# A minibinder against a Chloroflexota nitroreductase

Our target was a nitroreductase from Chloroflexota, or possibly one domain of it.

Target sequence: MQFRFNVIRVISKIHGYIYSGSGGRIGKKLGNQDIALLTTIGRKSGKRRNVPLAVIGHEEKYLIIGSFGGSPVHPAWFLNVESNPDVQIRLGSKVINASASIIRKSDDEYEKLWNKAVSVYQGFDSYKRATDREIPIIVLSPEN

The site lay near its N terminus, along a largely hydrophobic helical stretch and the loop that follows. We began with a 66-residue minibinder that laid two helices against it.

Starting binder: QEEEERSAERLRRLLAEFQRFQRIFIKELVEEAEESDDEDAEEAIMLARLYFMFIEQEFYEELEAQ

The predicted pose of the binder on its target:
């Protein structure tokens, strides 16, 4: 059993609880990283699932990266987004509805968006080198 | 004025919950690490402690701003 992944999982749950419970006052940043609380519909359960993720502003939209720390498997929230692209995002005190678009390596825009993500956090390149999995980029478009 | 006091009280309650989770979780991690051969256990515990410190500081700063 990987000790580190269990620690990360529990910390993620705690962070989501604090971020939501504080109305966004606590947990919207970790160091220099902006944090969004993404709400997806669980693919199997149908329940709302919250996950805190680093978020990058891009024009009038937001980027999130399915890197999962270089894991060979996709994160659960990504599978949920594939099944139901209607999501909700907490950004500090704001909660907005958004539509998710998946950008894959085969798409023309992928390299440009990837380079933007790396400019914010260089570790994404390390995660990409650590796995054969194609890491997806998700563009979140606010509705209304 | 009354709304600010209620807001601060809700944050203090949340901080108390957070500190209780921290105490229990760190204790469990240390105990589990003593029984484990996982080479990353000490680093993971240190990162967890740093995370808790950062969040506690955010709580204190937010409560001071109230």
């Amino acid at each position: 059993m990987q000790f580190r992944f269990n620690v990360i999982r529990v910390i993620s749950k705690i962070h989501g609880y604090i971020y939501s419970g504080s109305g966004g006052r606590i947990g919207k940043k970790l160091g220099n990283q902006d944090i969004a609380l993404l709400t997806t519909i669980g693919r199997k359960s149908g329940k709302r699932r919250n996950v805190p993720l680093a978020v990058i502003g891009h024009e009038e939209k937001y980027l999130i990266i399915g890197s999962f720390g270089g894991s060979p498997v996709h994160p659960a929230w990504f599978l949920n987004v594939e099944s139901n692209p209607d999501v909700q995002i907490r950004l500090g005190s704001k909660v907005i509805n958004a539509s998710a678009s998946i950008i894959r390596k085969s798409d023309d825009e992928y390299e440009k968006l990837w380079n933007k993500a790396v400019s914010v956090y260089q570790g994404f390149d390390s995660y990409k080198r650590a796995t054969d999995r194609e890491i997806p980029i998700i563009v979140l478009s606010p509705e209304n | 004025q009354e709304e600010e006091e209620r807001s601060a009280e809700r944050l203090r309650r949340l901080l108390a919950e957070f500190q209780r989770f921290q105490r229990i979780f760190i204790k469990e991690l240390v105990e589990e690490a003593e029984e484990s051969d996982d080479e990353d256990a000490e680093e993971a515990i240190m990162l967890a402690r740093l995370y808790f410190m950062f969040i506690e500081q955010e709580f204190y700063e937010e409560l001071e701003a109230q």

Every structure and binding outcome here came from computational prediction, not experiment. At each step, a script made mutations in the best binder so far, which we'll call the parent.

## The target's helix and its flanks

Step 1, A44V+E58N, was predicted to weaken binding. Valine reached beyond the target's F3 to R4 and V7. Asparagine kept glutamate's contacts with the target's I26 and G27 backbone, and added a backbone hydrogen bond to K29. But the binder's L14 lost the target's Y17, I18 and G21, so these local gains may have cost packing elsewhere.

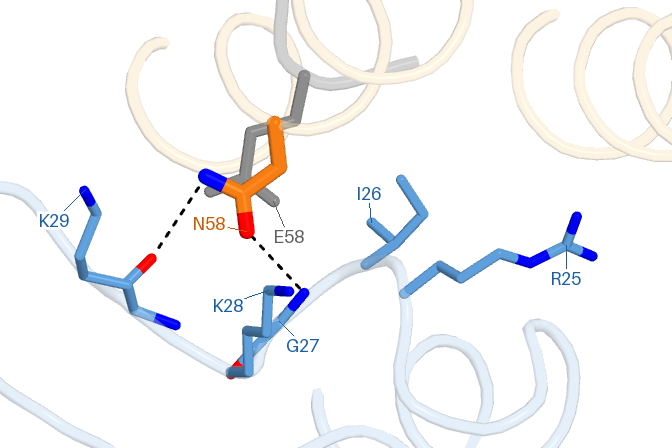
E58N beside target R25 to K29, with the old side chain gray, the new one orange and target residues blue. Throughout, dashed lines are the polar contacts of just the one model drawn; a bond that most other predictions lack is treated as absent in the text.

With L14A+A44S, step 2 was expected to reduce affinity sharply, and no reliable pose emerged. In the parent, L14 covered the target's Y17, I18, G21 and S22, while A44 touched its F3. Shrinking one and making the other polar plausibly eroded both hydrophobic patches.

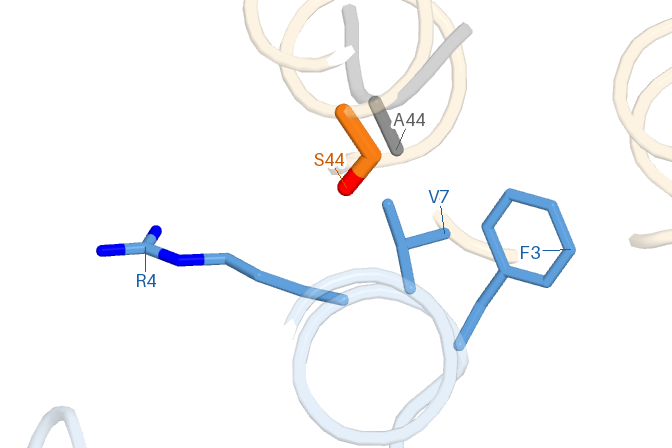
A44S near target F3, R4 and V7.

Step 3 brought L14M+I55V, predicted to weaken binding. Methionine held the target's I18, G21 and S22 but not Y17, which also lost its hydrogen bond from the binder's E17. Valine, like isoleucine, only grazed the target, and the binder's F52 left the target's I14. Either mutation could have been responsible.

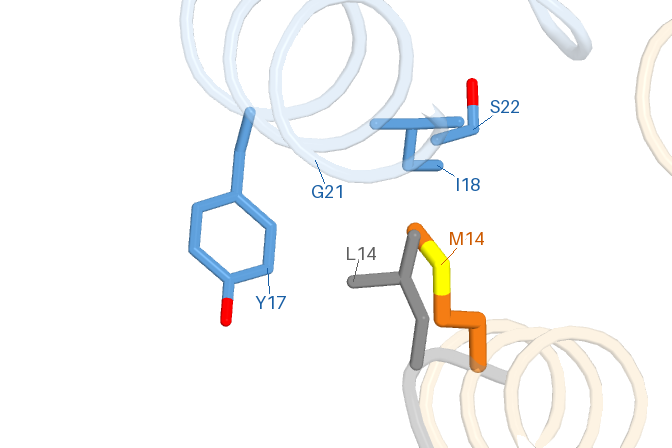
L14M against target Y17, I18, G21 and S22.

L14F+F59D, in step 4, was expected to reduce affinity greatly, and the binder could not be placed with confidence. A rigid ring may have fitted poorly where leucine had lain, and aspartate put a charge where F59 had covered the target's I18 and I26. We stayed with the starting design.

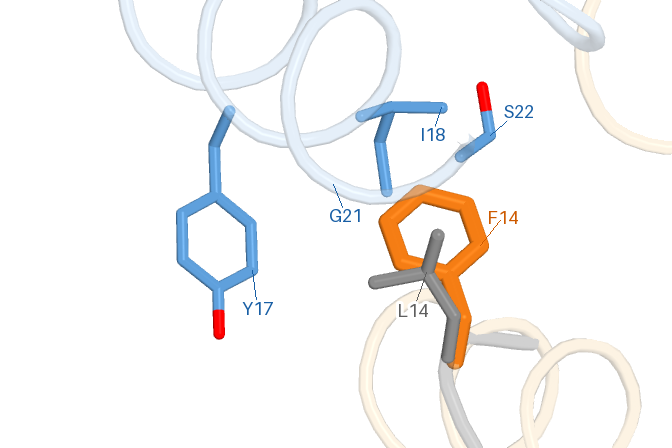
L14F, laid onto the parent's pose, near target Y17, I18, G21 and S22.

## Around the target's loop

Step 5, Y51F+E58Q, was predicted to strengthen binding. Removing the hydroxyl at binder position 51 cost a hydrogen bond to the target's H15, but the ring kept I11, H15 and L30 and gained I14, a nonpolar setting that suits phenylalanine. Glutamine retained the contacts with the target's I26 and G27 and also bonded to the K29 backbone; its amide can donate hydrogen bonds, which charged glutamate cannot. We couldn't divide the credit, and both mutations entered the new parent.

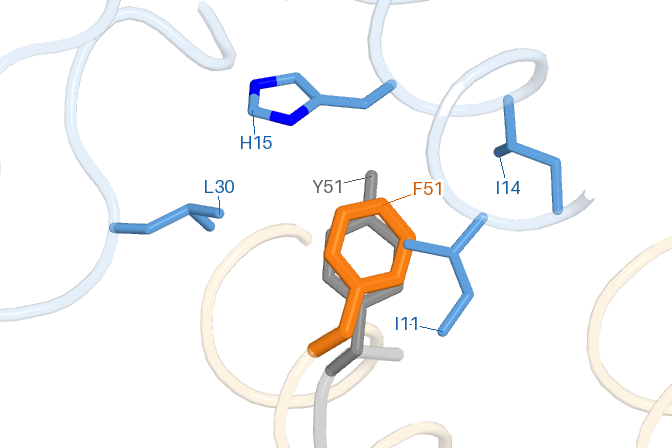
Y51F among target I11, I14, H15 and L30.

For F52L+I55K, step 6, the prediction was much weaker binding, with no dependable pose. F52 had rested on the target's I14, and I55 had sat just within reach of its I18, I26 and L30. Even a lightly touching position may be a poor home for a charge when its neighbors are so greasy.

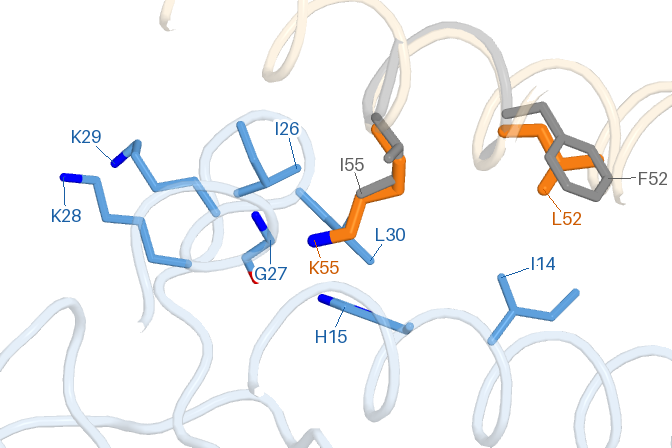
F52L+I55K, laid onto the parent's pose, near target I14, H15 and I26 to L30.

Step 7 combined L11E+I55V and was expected to reduce affinity severely, again leaving the pose uncertain. The binder's L11 had lain against the target's S22 and R25. You might expect glutamate to pair with that arginine, but nothing supported this. Losing leucine's nonpolar surface, or trimming position 55, may have mattered more.

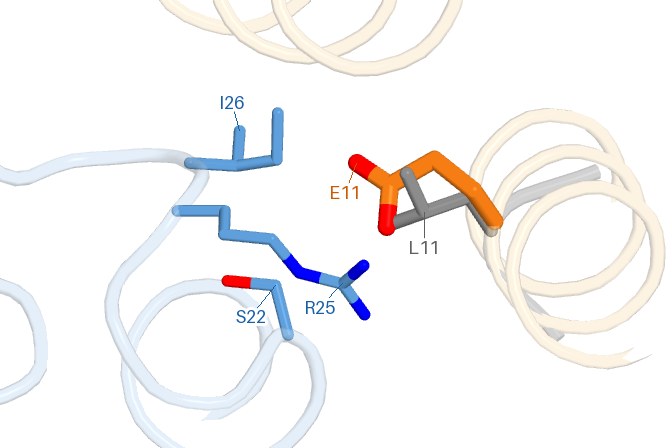
L11E, laid onto the parent's pose, near target S22, R25 and I26.

In step 8, F54K+Q58F was predicted to weaken binding greatly, and no trustworthy complex formed. F54 had lain over the target's G31, while Q58 had bonded to the loop backbone. A phenyl ring cannot make those hydrogen bonds, and lysine may have been unwelcome beside a loop already rich in positive residues.

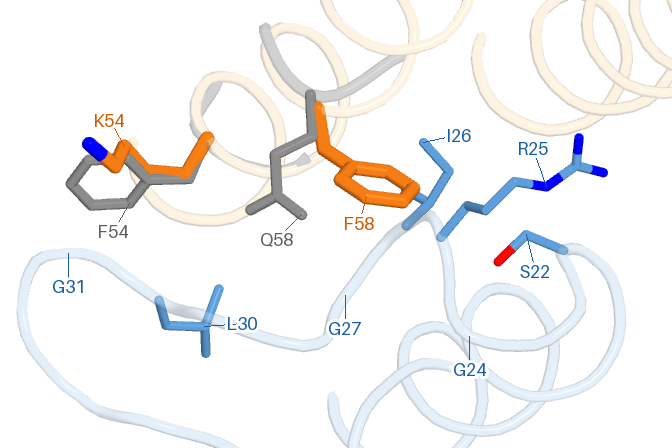
F54K+Q58F, laid onto the parent's pose, near target S22, G24 to G27, L30 and G31.

A gentler pair, F54Y+Q58N, was expected to reduce affinity in step 9. Tyrosine touched the target's L30 as well as G31, and asparagine kept glutamine's partners. Yet the binder's L14 lost the target's Y17 and I18, echoing step 1. Perhaps the shorter amide reached the loop only by shifting the binder. The step 5 design remained the parent.

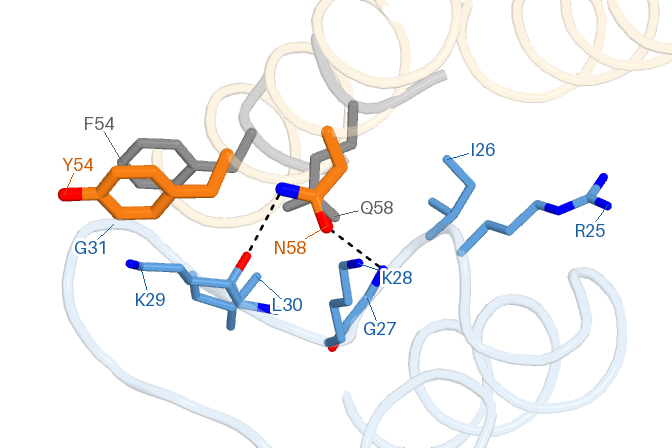
F54Y+Q58N along target R25 to G31.

## Along the hydrophobic face

Step 10, F25K+F59V, was predicted to weaken binding substantially. The binder's F25 had covered the target's V7 and V10; lysine lay against V10 and I14 instead, bringing charge to a nonpolar surface. Valine at 59 kept the target's I26 but lost I18. New contacts elsewhere apparently did not make up for the two rings.

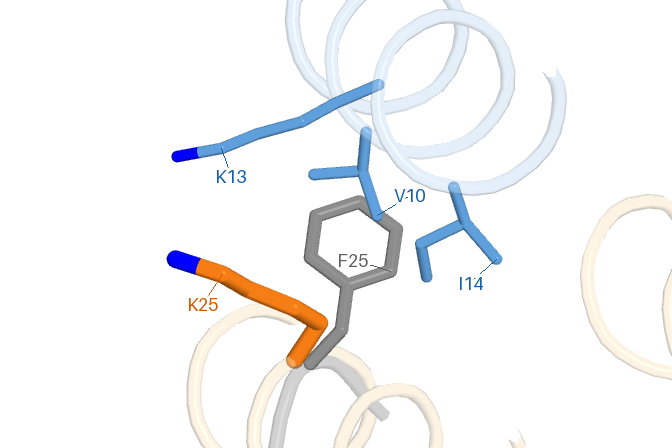
F25K near target V10, K13 and I14, with the parent laid onto the new pose.

Affinity was expected to fall steeply with L14Q+F54A in step 11. Glutamine merely brushed the target's G21, giving up leucine's broad footprint, and alanine left G31 and hardly reached L30. The binder's L11 also came away from the target's S22 and R25. Polarity at position 14 was a plausible culprit, though the lost ring could have contributed.

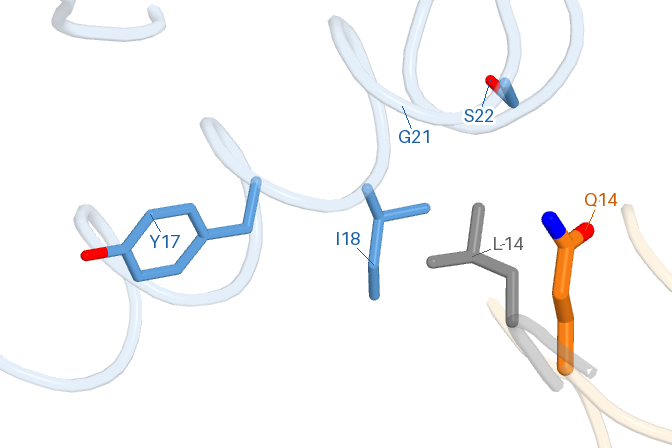
L14Q near target Y17, I18, G21 and S22.

Step 12, L14M+E43Q, was predicted to strengthen binding. Methionine again lay on the target's I18, G21 and S22 without Y17. E43 had made no lasting contact, whereas glutamine settled against the target's R4. Nearby, the binder's S36 and D40 engaged the target's F3, with D40 bonding to its backbone, although the binder's L11 lost its contacts.

Notice that L14M had also appeared in step 3, with another partner and parent and the opposite outcome. That suggested a role for E43Q or the surrounding sequence, without isolating either. Both mutations were carried into the new parent.

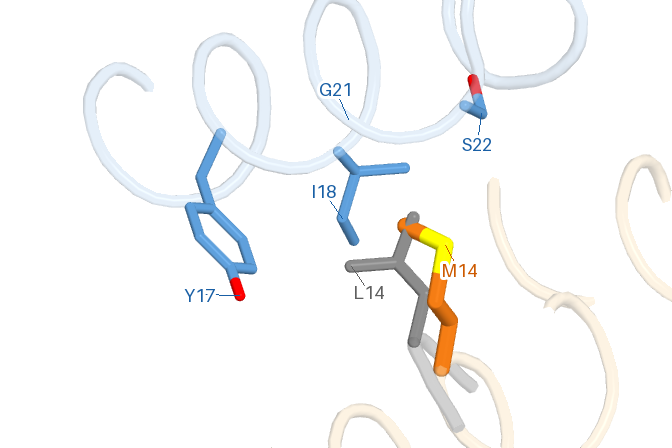
L14M beside target Y17, I18, G21 and S22.

F18T+F54Q, step 13, was expected to leave affinity about the same. Threonine kept the target's I18 but lost I14. Glutamine stayed on the target's L30 and traded packing on G31 for a hydrogen bond to its backbone. Neither ring seemed indispensable, though the new bond may have offset a loss.

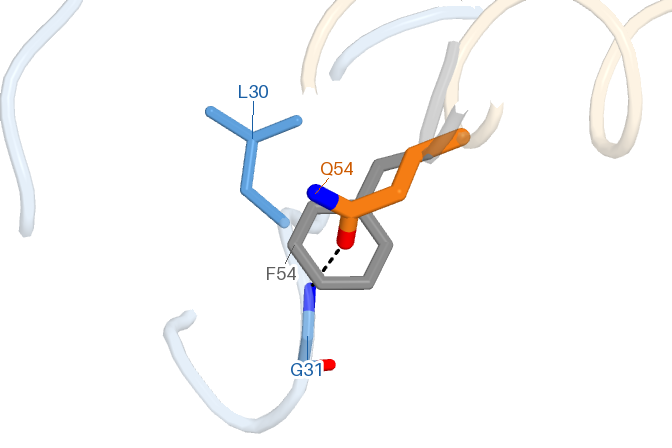
F54Q beside target L30 and G31.

Step 14 tried F18V+L47A, with little predicted change in binding. Valine likewise held only the target's I18, and alanine gave up leucine's contacts with V7, I8 and I11. Meanwhile the binder's F25 reached the target's I11, and its M14 and E17 picked up Y17, possibly compensating. Neither this variant nor the previous one replaced the parent.

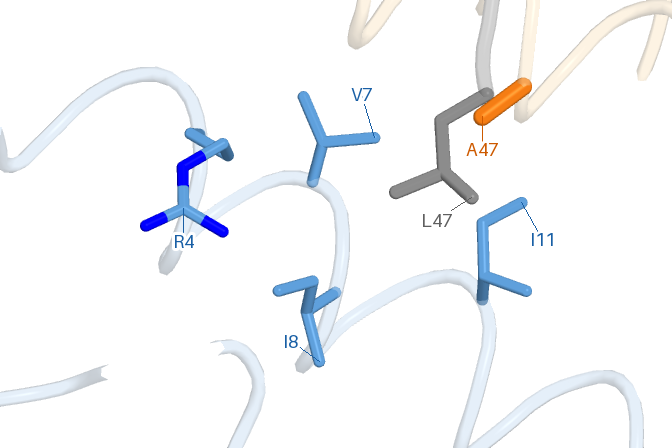
L47A near target R4, V7, I8 and I11.

## The two ends of the site

In step 15, D40V+F59I was predicted to weaken binding markedly. D40 had touched the target's F3, bonded to its backbone and formed a salt bridge with R4. Valine could make neither polar interaction and simply leaned on R4. At the other end, isoleucine kept the target's I26 but lost I18, as did the binder's M14.

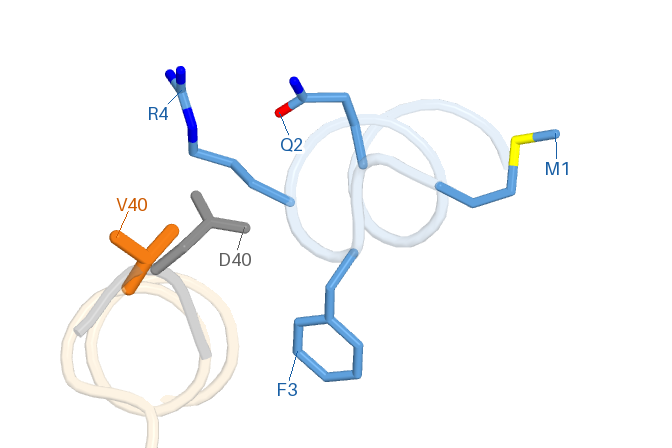
D40V near target M1, Q2, F3 and R4.

A41P+E62L, step 16, was expected to reduce affinity greatly. Proline still touched the target's F3, and leucine still met R25 and I26, so their own contacts explained little. However, the binder's S36 and D40 let go of F3, a loss tolerated in steps 13 and 14. Proline may have distorted the start of the second helix, or removing the negative charge beside the target's R25 may have hurt.

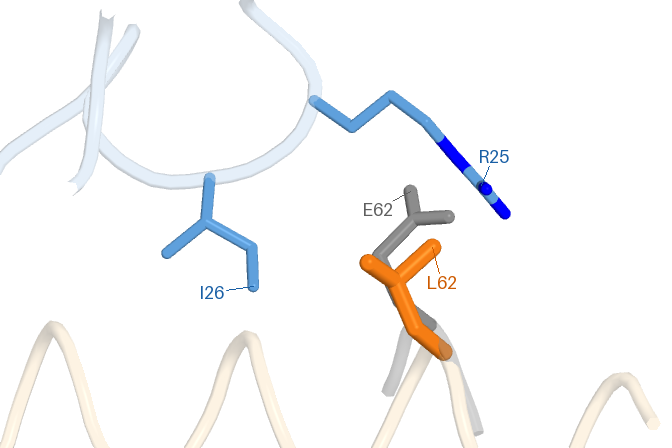
E62L against target R25 and I26.

Step 17, D38W+F59V, was predicted to weaken binding by a wide margin. Tryptophan reached the target's F3 from a binder loop position that had no stable contact in the parent. But valine at 59 once more lost the target's I18, and the binder's F21 and L47 lost packing along the target helix. A big new contact was evidently no guarantee of a better design.

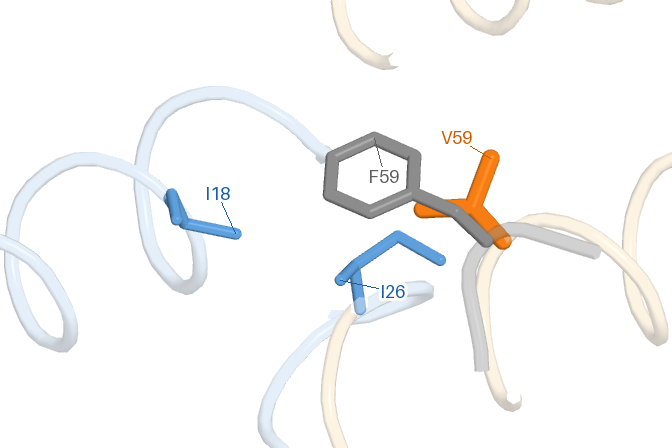
F59V near target I18 and I26.

## The interface as a whole

The best design was the one from step 12, carrying L14M+E43Q+Y51F+E58Q. Its interface was modelled with confidence, and it was expected to have higher affinity than the start.

Final binder: QEEEERSAERLRRMLAEFQRFQRIFIKELVEEAEESDDEDAEQAIMLARLFFMFIEQQFYEELEAQ

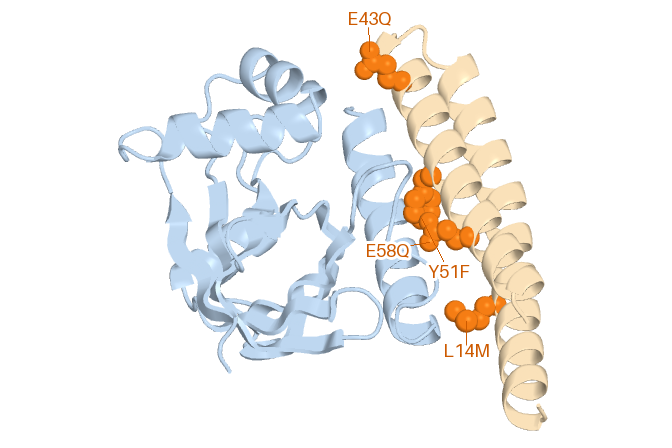
The final complex, with the target pale blue, the binder pale orange and side chains that differ from the start as orange spheres.

So what did this target want? Mutations always came in pairs, so each lesson is an inference. The predictions favored nonpolar cover along the target helix, supplied by the binder's M14, F25, F51 and F59. Position 14 suited leucine or methionine, while variants with alanine, glutamine or phenylalanine there fared badly. Phenylalanine at 59 bridged the target's I18 and I26, and every variant replacing it was predicted to bind far more weakly.

At the edges, the predictions favored well-placed polar groups. Glutamine at binder position 58 bonded to the target's loop backbone, and variants with asparagine or phenylalanine there fell behind. At the opposite end, the binder's D40 and Q43 met the target's R4, while small A41 and A44 sat against its F3. Binder positions 18, 47 and 54 looked more forgiving, at least in the combinations that left predicted affinity unchanged.

Finally, the predictions argued against putting charges at the binder's nonpolar positions 11, 25, 55 and 59, against stripping the acids from 40 and 62, and against proline at 41. They favored keeping both the helical packing and the polar edges intact over gaining any single new contact.